Designing a minibinder against a bacterial VOC domain-containing protein

This site asks a binder to deal with oily and charged chemistry at once. On the target, a bacterial VOC domain-containing protein, the strands and loops place phenylalanine rings among arginines, histidines and acidic residues, so covering the nonpolar surface also means accommodating groups that prefer water.

Target sequence: MDEQIERLVEDFESGRLSRRQLVRHLAAAAAALAVGARPAAGRGDDEHTFRATGIDHLALRVTDVDRSRRFYERHLGLAATRCSADLCFLDCGDDFLALFRGPRPGLDHFSFAVEGFRPDDAVARLEAAGLAPRRRENRVYFDDPDGLEVQVSPGG

Starting binder sequence: SENAEAFLEALKFFKEKGYIDEELLEEYEKAKEALEKDLIAESLKAFADLFSKISQKNPNFKKDFLEFVKEMKKKEPEKFKNFLLDFLMIMEI

A model of the two together, with the target as the first chain:
């Protein structure tokens, strides 16, 4: 444990790890120490339909794609990567913001990367949970309780 | 918009090739109506949904679709200028 922590600190100081990565590794090490005395068996995956690992993207409807692109570039420093007259992707770290041209501004959907994603499996899991999945190739959508559209995906 | 016209041509291709069966007719009409009304978010989602369902039922569909895109980029380059990019972006979301 002390040897592992020293290695993690060395990796951070050398630039091989980011500050965020270092914090995640130290949190995992602390959890392992807490469990090592007498592991409390977790509930396992039967308590969760999926294990989300991050947000993959947000998708907004906007009335003017180019105007919104310029706004997010100017005020948040997002980098436009693929844009057309009706669609634009703006990178934000490992995630992205998608802009669609549409008449009703708002959230179109948001996407979570989930562990072990496979489209047929995701459909089966959501149906077993009493939800109504909608599959589009390598993405699966469903509604939250307020009607907000959620996507699960393999992520980047 | 120019994208709506190209996507309407793609829908026409799907129907003329016999890819729109009775089970898919409602989805086809939904996508067509949204494109005709220039409802981009709704039309792109409906198109992606339809594309996915056709592809699952027809193993040669993606090949036929790519051949269609190649032909239309040659015949109507301005109409199809951004079609493949927009299509690939739709399939990522």
């Amino acid at each position: 444990m002390d040897e592992q922590i020293e290695r993690l600190v060395e990796d951070f100081e050398s630039g091989r790890l980011s500050r965020r990565q270092l914090v995640r590794h130290l949190a995992a090490a602390a959890a392992a120490l807490a469990v090592g005395a007498r592991p409390a068996a977790g509930r396992g995956d039967d308590e969760h339909t999926f294990r989300a690992t991050g947000i993959d993207h947000l998708a907004l409807r906007v009335t003017d794609v180019d105007r919104s692109r310029r706004f997010y570039e100017r005020h948040l420093g997002l980098a436009a990567t693929r844009c057309s007259a009706d669609l634009c992707f703006l990178d934000c770290g490992d995630d992205f913001l998608a802009l669609f041209r549409g008449p009703r501004p708002g959230l179109d959907h948001f996407s979570f990367a989930v562990e072990g994603f496979r489209p047929d499996d995701a459909v089966a899991r959501l149906e077993a949970a009493g939800l109504a999945p909608r599959r589009r190739e390598n993405r699966v959508y469903f509604d939250d309780p307020d009607g907000l559209e959620v996507q699960v995906s393999p992520g980047g | 918009s120019e994208n709506a016209e190209a996507f309407l041509e793609a829908l026409k291709f799907f129907k003329e090739k016999g890819y729109i069966d009775e089970e898919l007719l409602e989805e086809y009409e939904k996508a067509k109506e949204a494109l005709e009304k220039d409802l981009i978010a709704e039309s792109l989602k409906a198109f992606a949904d339809l594309f996915s369902k056709i592809s699952q039922k027809n193993p040669n569909f993606k090949k036929d679709f790519l051949e269609f895109v190649k032909e239309m980029k040659k015949k109507e380059p301005e109409k199809f200028k951004n079609f493949l990019l927009d299509f690939l972006m739709i399939m990522e979301i």

The helical binder meets the target mainly through helix 3, helix 5 and its final residue. All structures and binding outcomes here are computed predictions, not experimental measurements. Substitutions are always in the binder, and each mutant is compared with the template, the best design up to that point.

Lys62→Tyr, in helix 4, is disfavored by the calculation. The lysine forms a salt bridge with target Glu137 that neutral tyrosine cannot make. That loss may matter, but the mutant cannot be placed reliably, so the cause is uncertain. Lys62 stays.

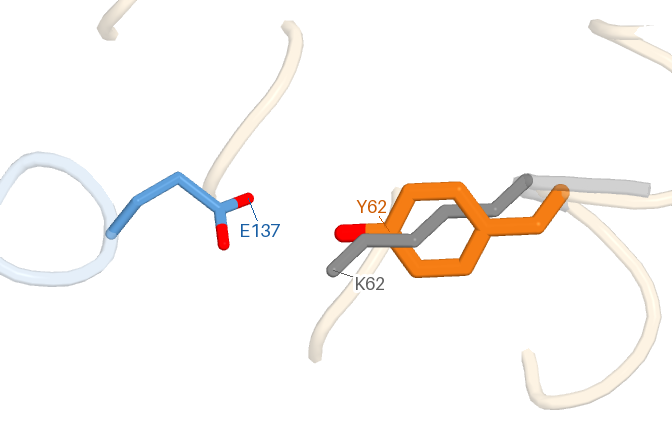
Lys62→Tyr on the earlier pose near target Glu137, with the old side chain gray, the new one orange and target residues blue. These views use one predicted model apiece and draw its polar contacts as dashes; the text counts only contacts that most of the models share.

Asp86→Glu, in helix 5, ranks better and becomes the template. The aspartate rests against target Leu87, whereas the longer glutamate hydrogen-bonds to target Ser84 and touches the target's own Asp86. The pose shifts, giving binder Ile93 a backbone hydrogen bond to target His109 and breaking the salt bridge from binder Asp38 to target Arg101. The new bonds plausibly outweigh that loss and the closeness of like charges.

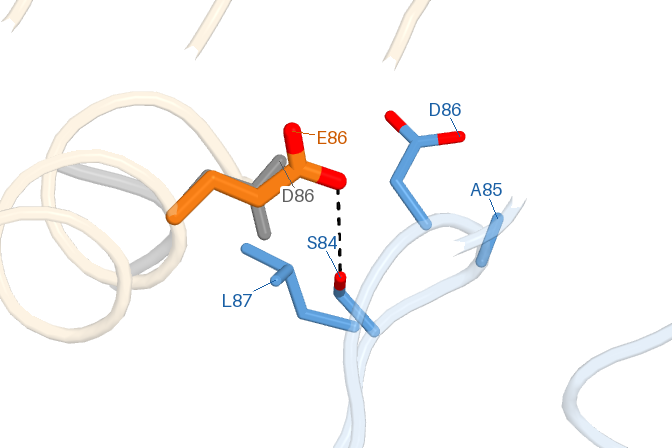
Asp86→Glu on the new pose, beside target Ser84, Ala85, Asp86 and Leu87.

With Ile93→Pro at the binder's tip, predicted binding is far weaker, and the mutant is dropped. Isoleucine nestles among target His57, Phe89, Phe96, Ala98, Phe100 and His109, while its backbone hydrogen-bonds to target His109, Tyr141 and Gln151. No dependable pose emerges for proline, whose ring probably fills this pocket poorly and constrains the backbone.

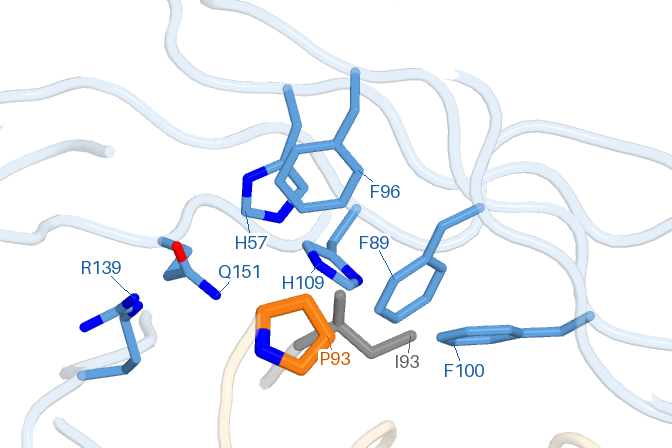
Ile93→Pro among target His57, Phe89, Phe96, Phe100 and His109.

Met89→Ile, in helix 5, is predicted to bind worse and is set aside. Methionine lies across target Arg82, Leu87, Cys88 and Phe89. The mutant's placement is uncertain, but a shorter, branched chain may be unable to follow that surface as flexible methionine does.

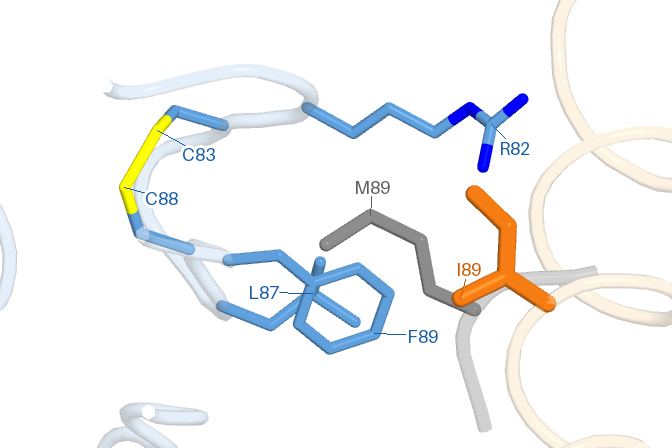
Met89→Ile beside target Arg82, Leu87, Cys88 and Phe89.

Predicted affinity decreases sharply for Lys70→Tyr + Met89→Phe + Ile93→Leu, leaving the template unchanged. Binder Lys70, in helix 4, has no lasting target contact, while positions 89 and 93 sit in the interface. A rigid ring at 89 may fit poorly, but without a trustworthy pose no single substitution can be blamed.

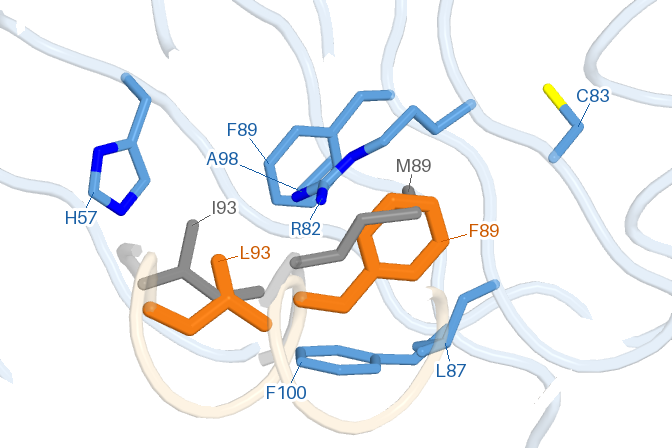
Met89→Phe + Ile93→Leu near target His57, Arg82, Leu87, Phe89 and Phe100.

Ser43→Gly + Lys45→Arg + Ile93→Leu is favored by the calculation, and all three carry forward. In helix 3, position 43 makes no consistent contact either way, and Arg45 keeps lysine's salt bridges to target Asp108 and Glu149, though it approaches the positive target Arg136. Leu93 occupies much the same pocket as isoleucine, so leucine alone is unlikely to explain the previous result. Binder Asp38, Leu39 and Glu42 gain contacts with target Arg101, Pro103 and Arg104, respectively. Binder Lys62 loses its salt bridge, which evidently is dispensable here. The credit cannot be divided among the substitutions.

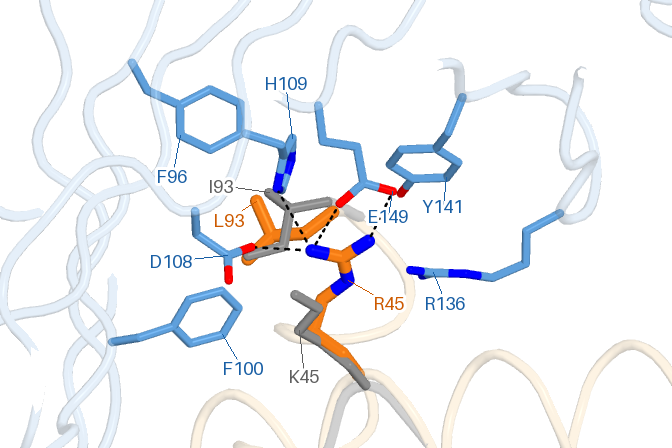
Lys45→Arg + Ile93→Leu with target Phe96, Phe100, Asp108, Arg136 and Glu149.

Ala48→Gly + Ile90→Leu ranks about the same and is not adopted. In helix 3, glycine gives up most of alanine's contact with target Arg136. In helix 5, Leu90 keeps a backbone hydrogen bond to that arginine but leaves target Phe100, which binder Leu44 now touches. Small gains and losses may cancel.

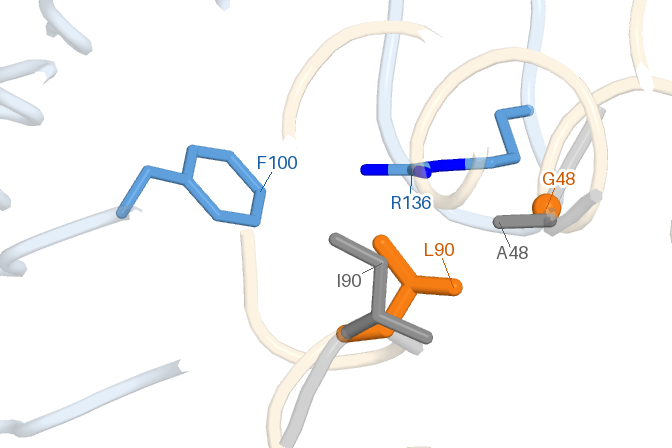
Ala48→Gly + Ile90→Leu near target Phe100 and Arg136.

For Glu86→Lys, predicted binding is weaker, so glutamate remains. Lysine turns the like-charge pairing with target Asp86 into a salt bridge, yet loses the hydrogen bond to target Ser84 and the contact with target Leu87. Binder Glu42 also parts from target Arg104. Fit against this loop seems to count for more than opposite charge.

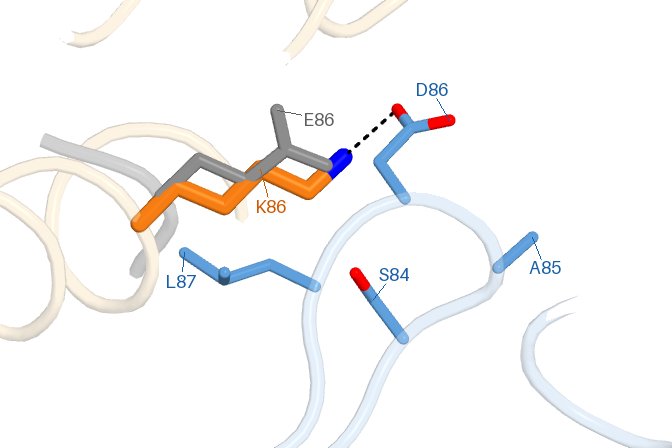
Glu86→Lys beside target Ser84, Ala85, Asp86 and Leu87.

Glu92→Leu, in helix 5, ranks worse and is discarded. The backbone hydrogen bond to target Arg139 survives, but the salt bridge to target Arg82 and the contact with target Phe89 disappear. Leucine apparently offers no nonpolar packing to repay the missing charge.

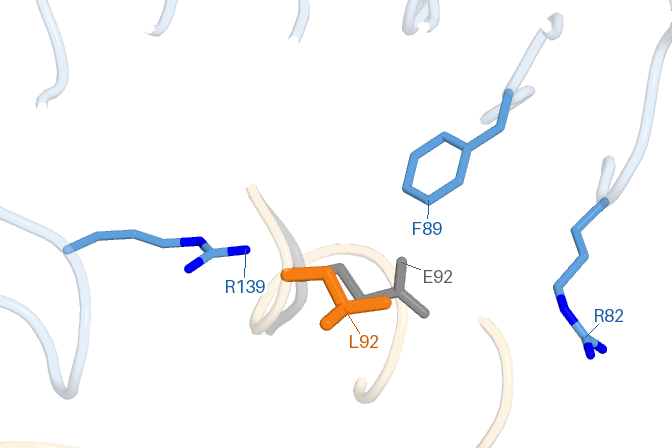
Glu92→Leu with target Arg82, Phe89 and Arg139.

Arg45→Ala + Ile90→Gln is disfavored by the calculation, and the template stands. Alanine cannot form arginine's salt bridges to target Asp108 and Glu149. Gln90 still touches target Phe100 but lacks the backbone hydrogen bond to target Arg136. The abandoned acids are a likely cost, although either substitution could contribute.

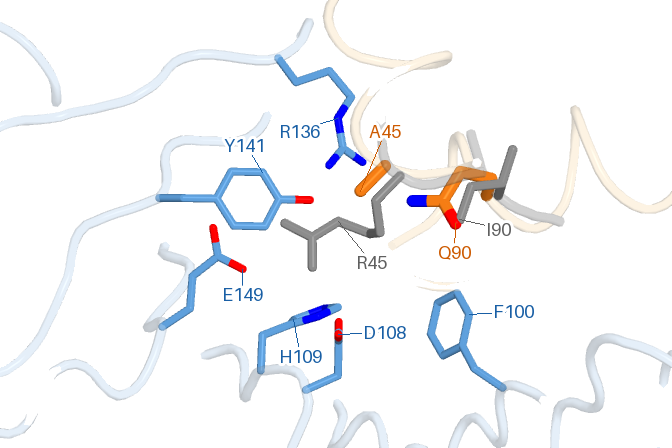
Arg45→Ala + Ile90→Gln near target Phe100, Asp108, Arg136 and Glu149.

With Ile90→Val, predicted affinity increases, giving a new template. Valine itself does less, only grazing target Arg136 where isoleucine bonds to it through the backbone and touches target Phe100. However, the backbone of binder Met91 takes over that hydrogen bond, and binder Arg45 now reaches target His109. The smaller side chain may let its neighbors settle closer.

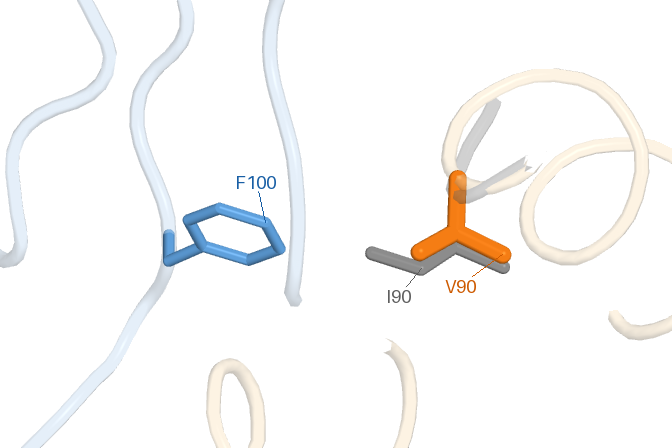
Ile90→Val beside target Phe100.

Lys70→Arg + Asn82→Asp is predicted to bind better, and both substitutions join the template. Position 70 has no persistent target contact before or after, and Asp82, in helix 5, gains only a glancing one with target Ser84. The contacts do not explain this improvement.

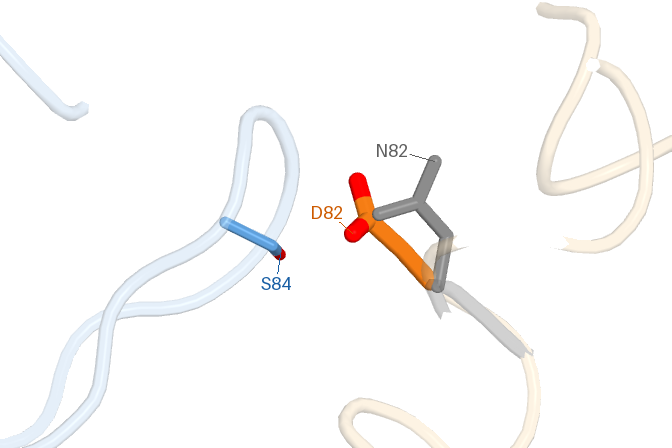
Asn82→Asp near target Ser84.

Asn3→Lys + Leu93→Gln ranks far worse and is not kept. In the template, Asn3 of helix 1 hydrogen-bonds to target Asp86, and binder Leu93 fills the aromatic pocket. The mutant has no well-defined placement. Burying a polar amide among phenylalanines is probably costly, but the change at position 3 may share the blame.

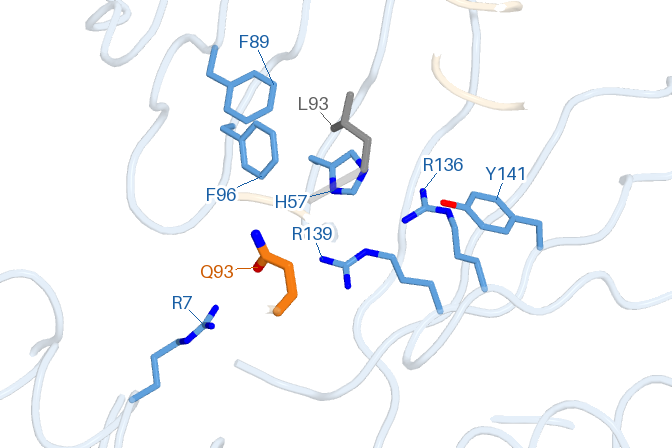
Leu93→Gln on the earlier pose, with target His57, Phe89, Phe96 and Tyr141.

Ala41→Lys + Glu42→Gln + Glu86→Arg is strongly disfavored and goes no further. The binder adopts a different pose. In helix 3, Ala41 sits against target Arg61 and Phe100, but Lys41 instead pairs with target Asp56 and Asp94, and binder Gln42 meets target Asp91 and Gly93. Binder Arg86 leaves the target's Ser84 loop for the backbone of target Gly155. A long cation may not fit alanine's place beside an arginine, though its effect is not isolated.

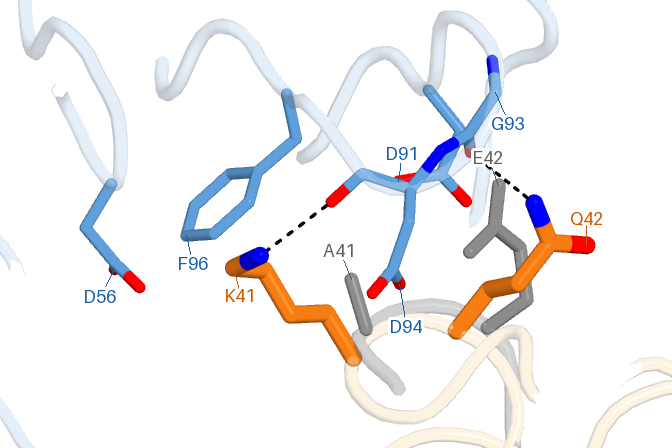
Ala41→Lys + Glu42→Gln on the new pose, with target Asp56, Asp91, Gly93, Asp94 and Phe96.

Ile40→Asp + Ala41→Val, in helix 3, makes predicted binding much weaker, so neither is retained. Asp40 keeps isoleucine's contact with target Arg101, without a salt bridge, and loses that with target Asp86. Val41 still touches target Arg61 and Phe100 and adds a backbone hydrogen bond to target Arg101. Binder Leu39 and Arg45, however, lose target Pro103 and His109, suggesting that the helix is seated less well.

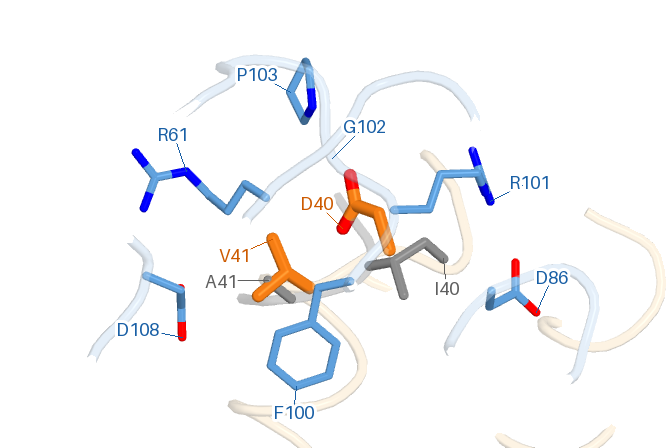
Ile40→Asp + Ala41→Val among target Arg61, Asp86, Phe100, Arg101 and Pro103.

For Arg45→Lys + Glu86→Asp + Leu93→Ile, which restores three starting residues, predicted affinity decreases greatly, and the template holds. Lys45 keeps the salt bridges but loses contact with target Phe100 and His109. Binder Asp86 still bonds to target Ser84, and Ile93 stays in its pocket. Binder Asp49 and Met91 both let go of target Arg136, although the Ile93 backbone picks it up. Conservative changes can apparently add up to a large penalty.

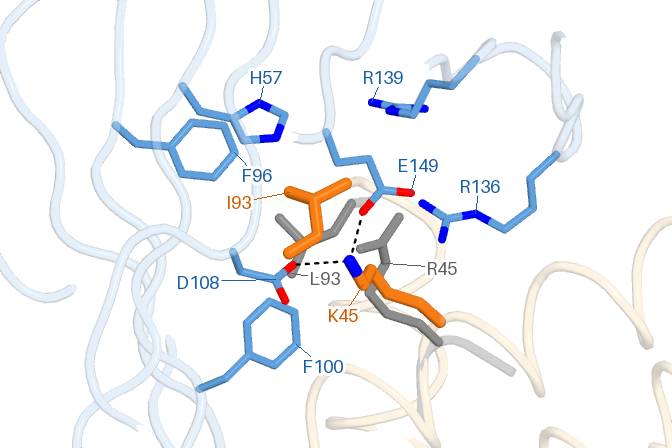
Arg45→Lys + Leu93→Ile with target His57, Phe96, Phe100, Asp108, Arg136 and Glu149.

Ala41→Phe is predicted to bind far worse, and alanine is kept. The ring retains target Arg61 and Phe100 and reaches target Asp108, but binder Arg45 loses target Phe100 and His109, and binder Ser1 loses its hydrogen bond to target Arg101. Bulk here probably crowds out neighbors, consistent with the lysine and valine mutants.

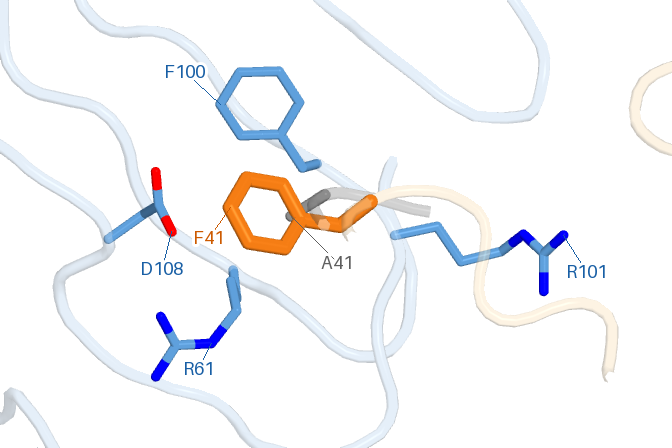
Ala41→Phe beside target Arg61, Phe100, Arg101 and Asp108.

The best design overall carries Ser43→Gly + Lys45→Arg + Lys70→Arg + Asn82→Asp + Asp86→Glu + Ile90→Val + Ile93→Leu. It ranks far better than the start, and its interface is predicted with confidence.

Final binder sequence: SENAEAFLEALKFFKEKGYIDEELLEEYEKAKEALEKDLIAEGLRAFADLFSKISQKNPNFKKDFLEFVREMKKKEPEKFKDFLLEFLMVMEL

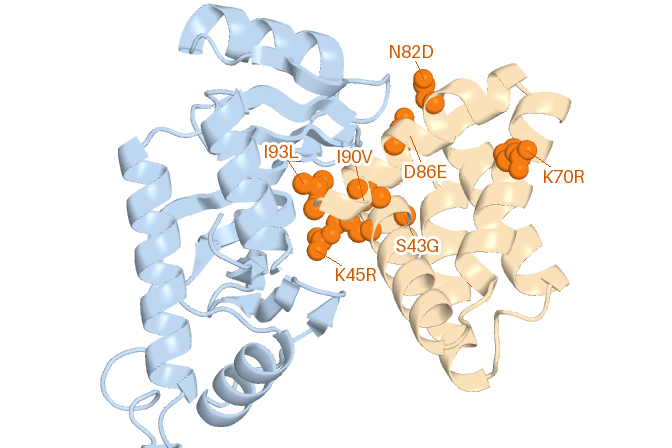
The final complex, with the target pale blue, the binder pale orange and side chains that differ from the start as orange spheres.

Against this target, the predictions favor an aliphatic residue such as leucine at binder position 93, filling the aromatic pocket while its backbone bonds to target His109, Tyr141 and Gln151. On helix 5, they favor flexible Met89 across target Leu87 and Phe89, Glu92 paired with target Arg82, Glu86 reaching target Ser84, and a compact valine at 90. On helix 3, they favor a small Ala41 and, on evidence from combined substitutions, nonpolar Ile40 and an Arg45 that bridges target Asp108 and Glu149. They disfavor bulk at 41, positive charge at 86, isoleucine at 89, leucine at 92, and proline or probably a polar side chain at 93.